# Editing a nanobody against ketosteroid isomerase

The target is ketosteroid isomerase from Xanthomonadaceae.

Target sequence: MPADPKSVLTAANAAVSRGDHAAFLAHCTDDVVWHFIGDRTIRGKADIQRYMDEIYVRPPEVVVDRLIADTDHVVAIGRITITDADGQATTSDYSDAWRLRDGKLAELHAFVVARDD

Starting nanobody, numbered sequentially along the chain: QVQLQESGGGLVAAGGSLRLSCAASGNTDFINTMGWYRQAPGKERELVASIAFSGKTNYADSVKGRFTISRDNAKNTVYLAMASLKPEDTAVYYCAATKLPLSSRRVYNPKAWNYWGQGTQVTVSS

Predicted starting complex, target first:
């Protein structure tokens, strides 16, 4: 039974919002890839977990303005606020385009633009 | 978790050149933006130049055309090539870094930067 791409992403992002990075990665394929456009590419669960552990020292605040999906893709558009260990918050506009494979998150193209305010 | 170490400061005659280096060590994965600030006695710390992981740069107006920032992403090292130095460039120069991307406006806010070096003195004599 094919999983609904919106439901898969929603469940995965809920894990991030509660700080459970292992639960997020359980929704991903073993060869998952994160492309941060204009930055770098992070490949595989181990390196993605290191990124999440280092950057999401506190669970991010995520606003989803829109979810758009077809058979094997889901796109979330919104804002993300990341608060560092010193309490400094950075808010960015984002567009996260995910490709799914076998009901799991396989490849992210992330467009993240830091806001001035 | 990230330590920044500046080098290359010193005394130089006006019109001369210096090249500063800053190496990041420790937990250096995912450093996005690196840069240089400076502080002269009795003045506030100000941005000199910044460079994102992508290579996008910003420069203070006072140094445009004279200073060039560059980085080596594999070594997590940022460089500042300073030419046509003036006595007004005399300051302690600080390396700074953050793991989050910064907008062109936010690079000018010292509070947006998570990691700071100890500083290296640059003195330009007339």
């Amino acid at each position: 039974m094919p999983a609904d791409p919106k439901s898969v992403l929603t469940a995965a992002n809920a894990a991030v919002s509660r700080g459970d990075h292992a639960a997020f990665l359980a929704h991903c394929t073993d060869d998952v890839v994160w492309h941060f456009i204009g930055d770098r590419t992070i490949r595989g669960k181990a390196d993605i977990q290191r990124y999440m552990d280092e950057i999401y020292v506190r669970p991010p605040e995520v606003v989803v303005d829109r979810l758009i999906a077809d058979t094997d893709h889901v796109v979330a558009i919104g804002r993300i606020t990341i608060t560092d260990a010193d309490g400094q918050a950075t808010t960015s506009d984002y567009s996260d385009a995910w490709r799914l494979r076998d009901g799991k998150l396989a490849e992210l193209h992330a467009f993240v633009v830091a806001r001035d305010d | 978790q990230v330590q920044l170490q500046e080098s290359g400061g010193g005394l130089v005659a006006a019109g001369g050149s210096l090249r500063l280096s800053c190496a990041a060590s420790g937990n250096t994965d995912f450093i996005n933006t690196m840069g240089w600030y400076r502080q002269a006695p009795g003045k506030e710390r100000e941005l000199v130049a910044s460079i994102a992981f992508s290579g996008k740069t910003n420069y203070a107006d006072s140094v445009k055309g004279r200073f060039t920032i560059s980085r080596d992403n594999a070594k997590n090292t940022v460089y500042l090539a300073m030419a046509s130095l003036k006595p007004e460039d005399t300051a302690v120069y600080y390396c700074a870094a953050t793991k989050l991307p910064l907008s062109s406006r936010r690079v000018y806010n010292p509070k947006a930067w998570n990691y700071w070096g100890q500083g290296t003195q640059v003195t330009v004599s007339s």

All structures and binding outcomes here are computed predictions, not measurements.

## Round 1

What happens with F to L at position 53? In the starting design, our first template, this CDR2 ring rests against the target's D39 and R40.

Predicted binding is far weaker, and the template stays. The variant has no reliable placement on the target. Leucine is still hydrophobic, so the likely loss is the broad, flat ring, a shape well suited to lying against arginine.

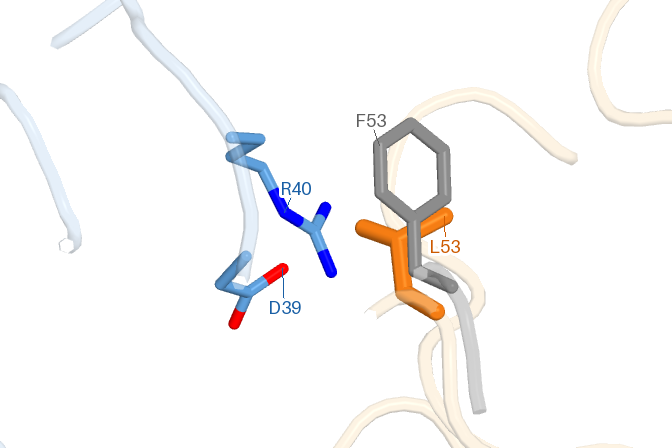
F to L at position 53, with the old side chain in gray, the new one in orange, and target D39 and R40 in blue. Only one of the repeated predictions is pictured each time, with dashes for its possible hydrogen bonds; a bond that most other predictions lack is treated as absent in the text.

## Round 2

How about S to T at position 103 with R to K at position 105? Both CDR3 residues meet target D116, the serine through a hydrogen bond and the arginine through packing.

Predicted affinity is essentially unchanged, so neither edit is kept. Binder T103 retains the hydrogen bond and lies against target A114 and D116, while binder K105 still touches D116. Preserving a small hydroxyl side chain and a positive charge seems to preserve the fit.

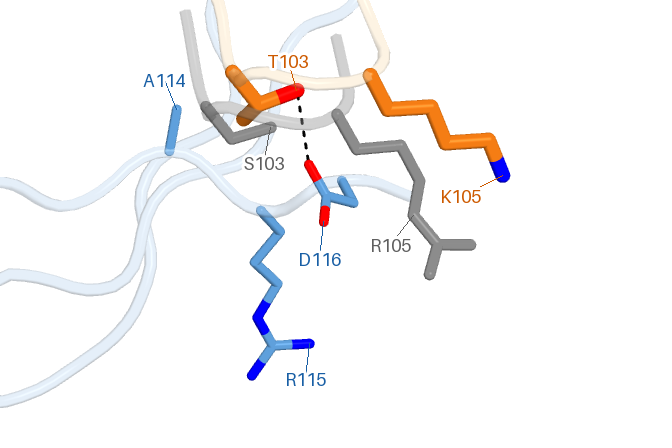
S to T at position 103 and R to K at position 105, beside target A114, R115 and D116.

## Round 3

What follows from F to Q at position 53 with R to H at position 105? The phenylalanine covers target D39 and R40, and the arginine leans on target D116.

This pair badly underperforms the template in silico and is dropped. No dependable bound structure emerges. Given round 1, losing the ring could be explanation enough, though the histidine's share is unknown.

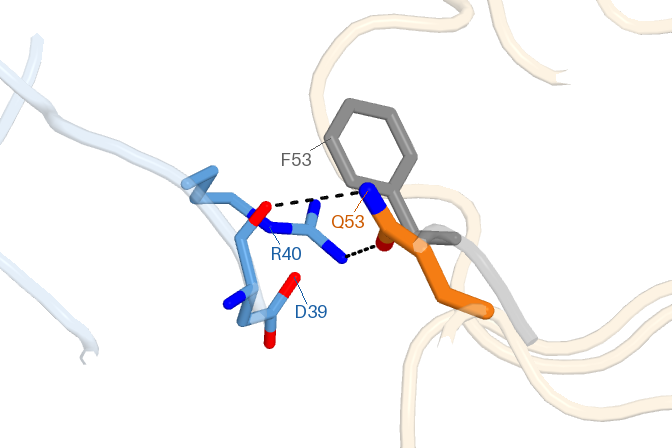
F to Q at position 53, beside target D39 and R40.

## Round 4

What does K to V at position 99 do? This CDR3 lysine forms a salt bridge with E54 and touches I55, both on a target helix.

Predicted affinity decreases sharply, so lysine stays. How the variant would sit is uncertain. Valine is short and uncharged, so it cannot form the salt bridge and probably loses the reach to the helix as well.

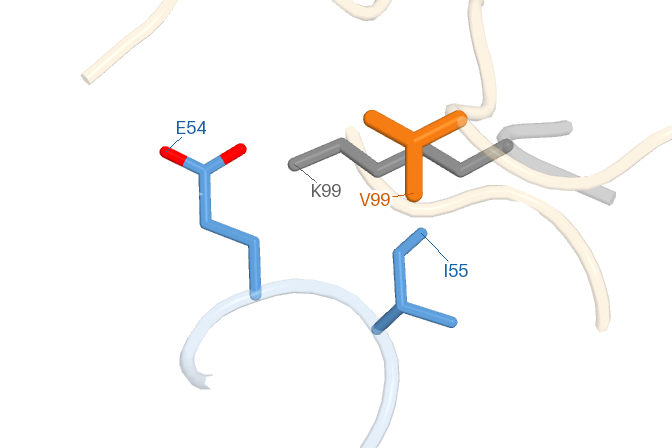
K to V at position 99, beside target E54 and I55.

## Round 5

And K to N at position 99, together with L to W at position 102? The lysine engages target E54 and I55, whereas the leucine, also in CDR3, only grazes target A114.

The variant is predicted to bind far worse and is set aside, with no trustworthy complex to inspect. Asparagine is polar but, like valine, lacks lysine's length and charge. That may explain the loss, although the bulky tryptophan could contribute.

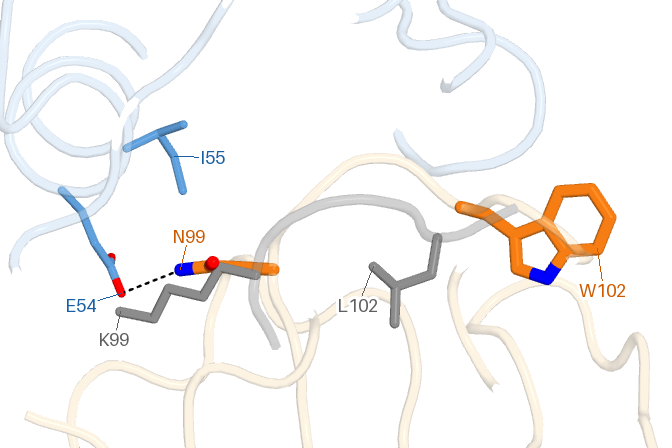
K to N at position 99 and L to W at position 102, with target E54 and I55.

## Round 6

What would you expect from F to L at position 30 and N to D at position 32, both in CDR1? The phenylalanine nestles among target I42, R50, Y51 and E54, and the asparagine hydrogen-bonds to target D39.

Much weaker predicted binding leaves the template in place. The new contacts cannot be read with confidence, and either edit could be responsible: leucine offers less surface to the patch, and aspartate brings a negative charge toward the acidic D39.

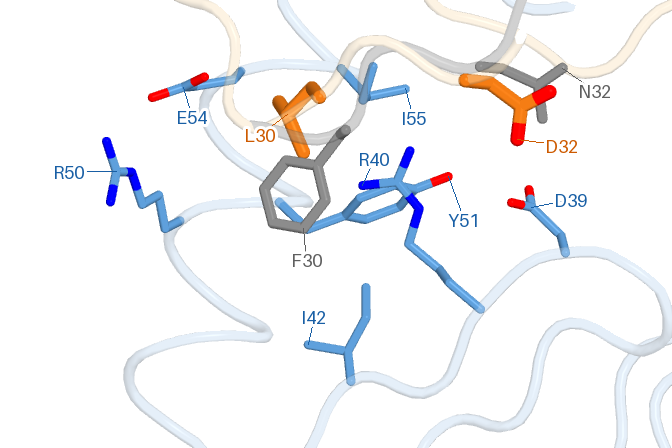
F to L at position 30 and N to D at position 32, with target D39, I42, R50, Y51 and E54.

## Round 7

Where does L to I at position 100 with R to Y at position 106 take us? In CDR3, the leucine lies on target strand residues I82 and T90, and the arginine against target D116.

The pair underperforms in silico and is not kept. Its binding geometry is unresolved. Isoleucine branches closer to the backbone and tyrosine removes a positive charge near an aspartate, so either shape or charge might be at fault.

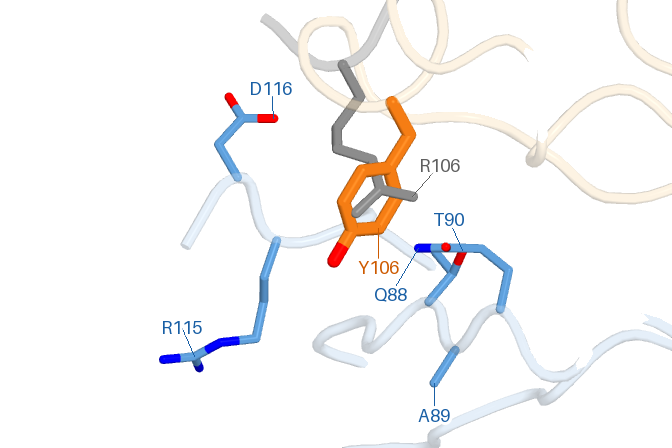
R to Y at position 106, near target Q88, A89, T90, R115 and D116.

## Round 8

What comes of S to G at position 54? This CDR2 serine, next to binder F53, just brushes G38 in a target loop.

Predicted affinity increases, and the variant becomes the template. Binder G54 only skims target G38 and D39, so contacts do not explain the gain. Perhaps glycine's backbone freedom lets CDR2 settle more comfortably.

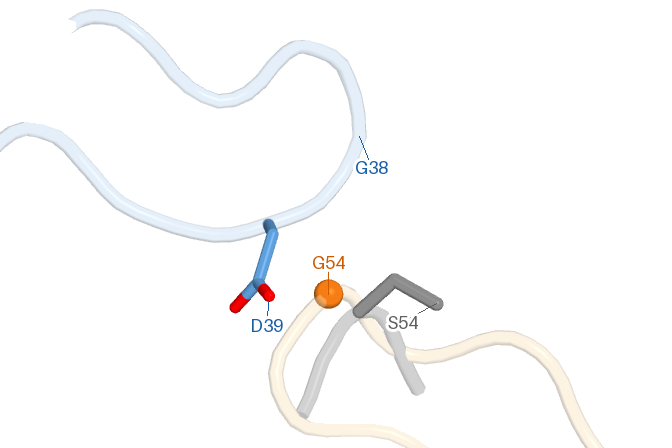
S to G at position 54, beside target G38 and D39.

## Round 9

How do N to K at position 27 and N to S at position 114 fare? The first asparagine, in CDR1, hydrogen-bonds to target E54, and the second, in CDR3, to target D84.

Together they outperform the template in silico, and both are carried forward. Each hydrogen bond gives way to a glancing contact, but binder P101 now meets target A114, and binder R106 hydrogen-bonds to target T90. The gain may reflect a resettled CDR3 or lysine's attraction to the acidic E54; neither edit can be credited alone.

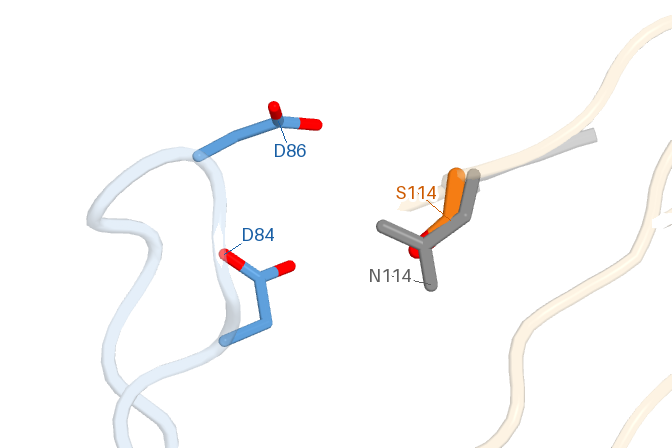
N to S at position 114, near target D84 and D86.

## Round 10

What about F to D at position 53 with R to M at position 106? The ring lies against target D39 and R40, while the arginine bonds to target T90 and touches D116.

Predicted binding is much weaker, and both edits are discarded. No convincing complex is found. Plausibly both cost something: aspartate replaces the ring with a negative charge beside target D39, and methionine lacks arginine's charge and hydrogen-bond donors.

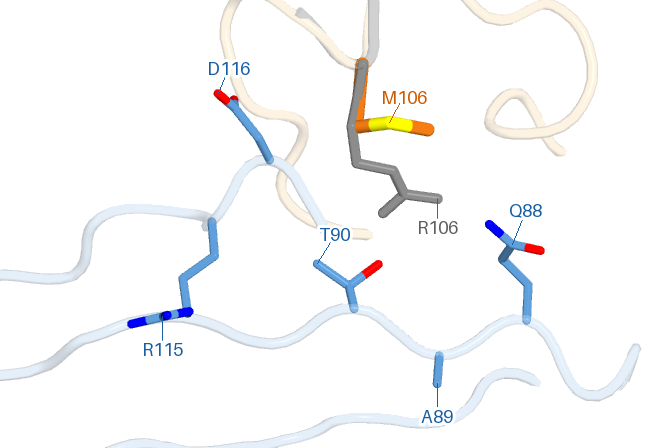
R to M at position 106, with the variant overlaid on the template's pose near target Q88, A89, T90 and D116.

## Round 11

What is the effect of N to W at position 32? The template's asparagine makes a hydrogen bond to target D39.

This variant is predicted to bind worse, so asparagine remains. Tryptophan presses against D39 without bonding to it, and elsewhere binder R106 loses its hydrogen bond to target T90. The large ring may nudge the nanobody enough to disturb another loop.

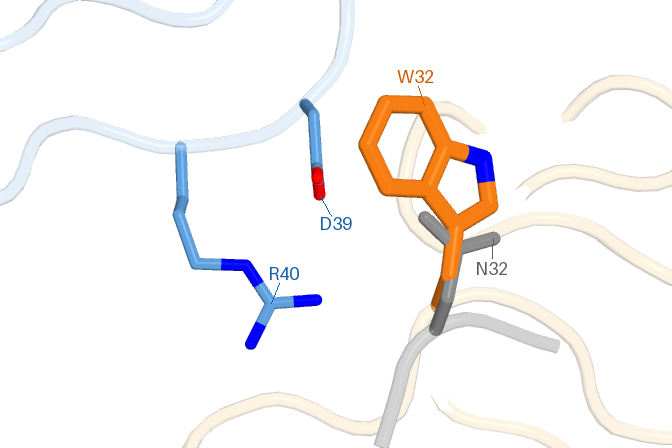
N to W at position 32, beside target D39 and R40.

## Round 12

How does the design respond to S to Y at position 103? In the current template, the serine sits against target A114 and D116 and hydrogen-bonds to the latter.

There is a large decrease in predicted affinity, and the template holds. The variant cannot be placed with any certainty. Tyrosine has a hydroxyl, as did the threonine tolerated in round 2, so size is the likely problem.

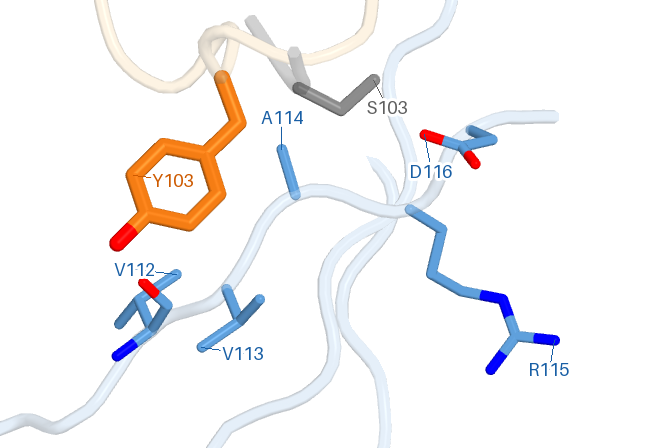
S to Y at position 103, with the variant overlaid on the template's pose beside target V112 through D116.

## Round 13

What if we combine F to G at position 30 with R to L at position 106? The ring now contacts target I42, R50, Y51, E54 and I55, and the arginine spans target T90 and D116.

The combination underperforms by a wide margin in silico and is left behind. Its modelled position is too doubtful to interpret. Glycine presumably leaves the patch uncovered, and leucine cannot supply arginine's polar contacts, but the two effects are not separated.

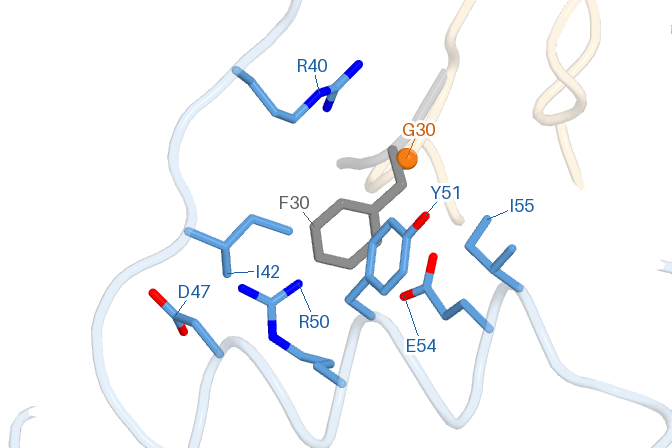
F to G at position 30, with the variant overlaid on the template's pose near target I42, R50, Y51, E54 and I55.

## Round 14

What do you make of A to L at position 112? This CDR3 alanine scarcely reaches target Q88.

The variant is predicted to bind better and takes over as the template. Leucine rests against Q88, while binder L100 gains contact with target D84 and binder P101 trades target A114 for T90. Binder N32 loses its hydrogen bond to target D39. The longer nonpolar side chain probably adds enough packing to outweigh those losses.

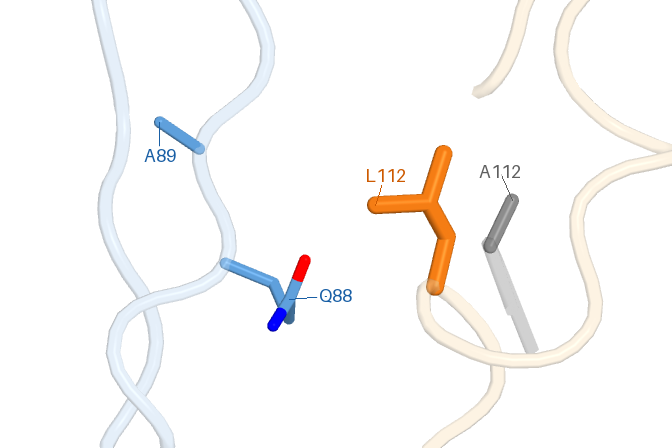
A to L at position 112, beside target Q88 and A89.

## Round 15

How does F to W at position 53 play out alongside S to Y at position 103? The phenylalanine contacts target D39 and R40; the serine touches target A114 and hydrogen-bonds to D116.

Predicted affinity decreases steeply, and neither edit is adopted. The nanobody shifts: its W53 touches target R40 but not D39, and its Y103 bonds to the backbone of target I37. Binder N32 regains its bond to target D39, but binder D29 approaches the like-charged target E54. Binder L100, P101 and R105 lose their packing against target D84, T90 and D116, respectively. Round 12 suggests that tyrosine could account for the decrease, leaving tryptophan's own effect unclear.

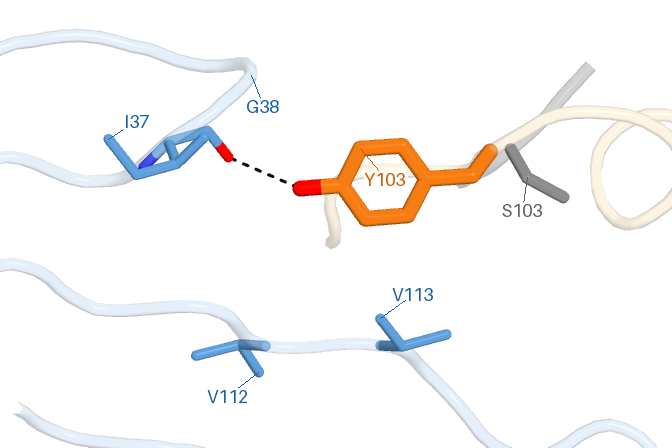
S to Y at position 103, with the old binder overlaid on the new pose near target I37, G38, V112 and V113.

## Round 16

What results from F to Y at position 53 with L to A at position 112? The ring lies on target D39 and R40, and the leucine on target Q88.

Predicted binding is weaker, so the template stands. Tyrosine keeps both of the ring's partners, but alanine makes no lasting contact, and the contact changes that round 14 brought elsewhere are reversed. Undoing that edit is a likely cause, so tyrosine itself may or may not be tolerated.

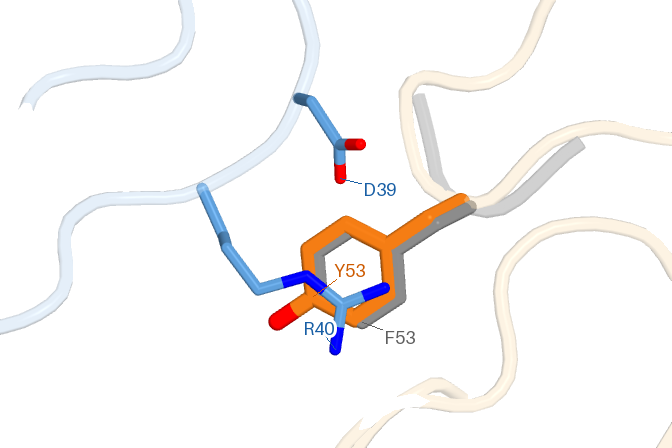
F to Y at position 53, beside target D39 and R40.

## Round 17

What happens with G to K at position 54 and R to Y at position 106? The glycine lightly touches target G38. The arginine hydrogen-bonds to the target's T90 and A89 backbone and lies against its D116.

The pair is predicted to bind far worse and is rejected. No clear binding arrangement emerges. Lysine may crowd CDR2 or restrict its backbone, and tyrosine probably cannot reproduce arginine's bonds; either could matter.

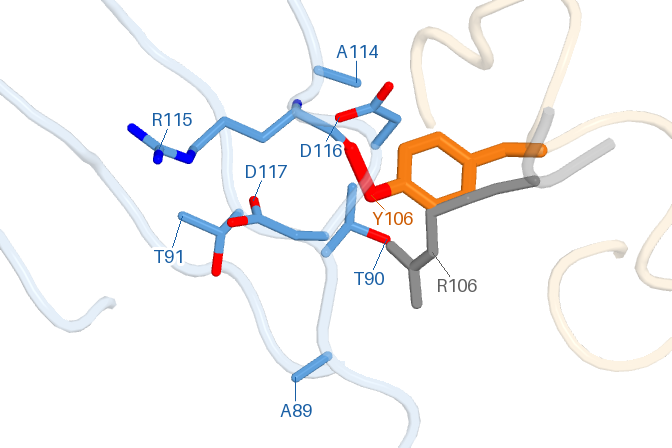
R to Y at position 106, near target A89, T90, A114 and D116.

## What this target wants from a binder

The best design is the template from round 14. It carries N to K at position 27, S to G at position 54, A to L at position 112 and N to S at position 114. It is predicted to bind far better than the start, with a confidently modelled interface.

Final sequence: QVQLQESGGGLVAAGGSLRLSCAASGKTDFINTMGWYRQAPGKERELVASIAFGGKTNYADSVKGRFTISRDNAKNTVYLAMASLKPEDTAVYYCAATKLPLSSRRVYNPKLWSYWGQGTQVTVSS

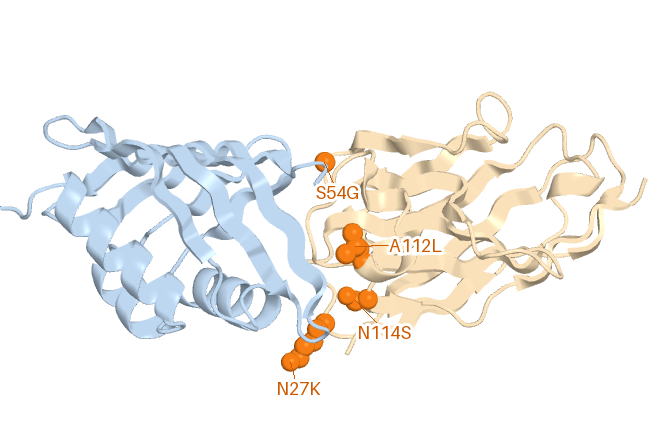
The whole final complex, with the target in pale blue, the binder in pale orange, and side chains that differ from the start as orange spheres.

The predictions most clearly favor three original binder features: phenylalanine at 53 against target D39 and R40, a long, positive lysine at 99 paired with target E54, and a small hydroxyl side chain at 103 bonding to target D116. Single edits also support glycine at 54, leucine at 112 against target Q88, and asparagine over tryptophan at 32.

Less directly, paired edits favor keeping binder F30 on the patch around target Y51, binder L100 against target I82, and binder R106 reaching target A89, T90 and D116. Binder K27 and S114 are favored as a pair; in the final model, the lysine lies against target E54 and the serine hydrogen-bonds to target D84.

The predictions argue against removing the ring at 53, putting a short neutral residue at 99, or placing large rings at 32 or 103. Both variants that put an aspartate near target D39 underperform in silico, though each carries another edit. Overall, the computed preference is to keep the aromatic and positive anchors on this acid-rich surface and seek gains at lightly engaged positions nearby.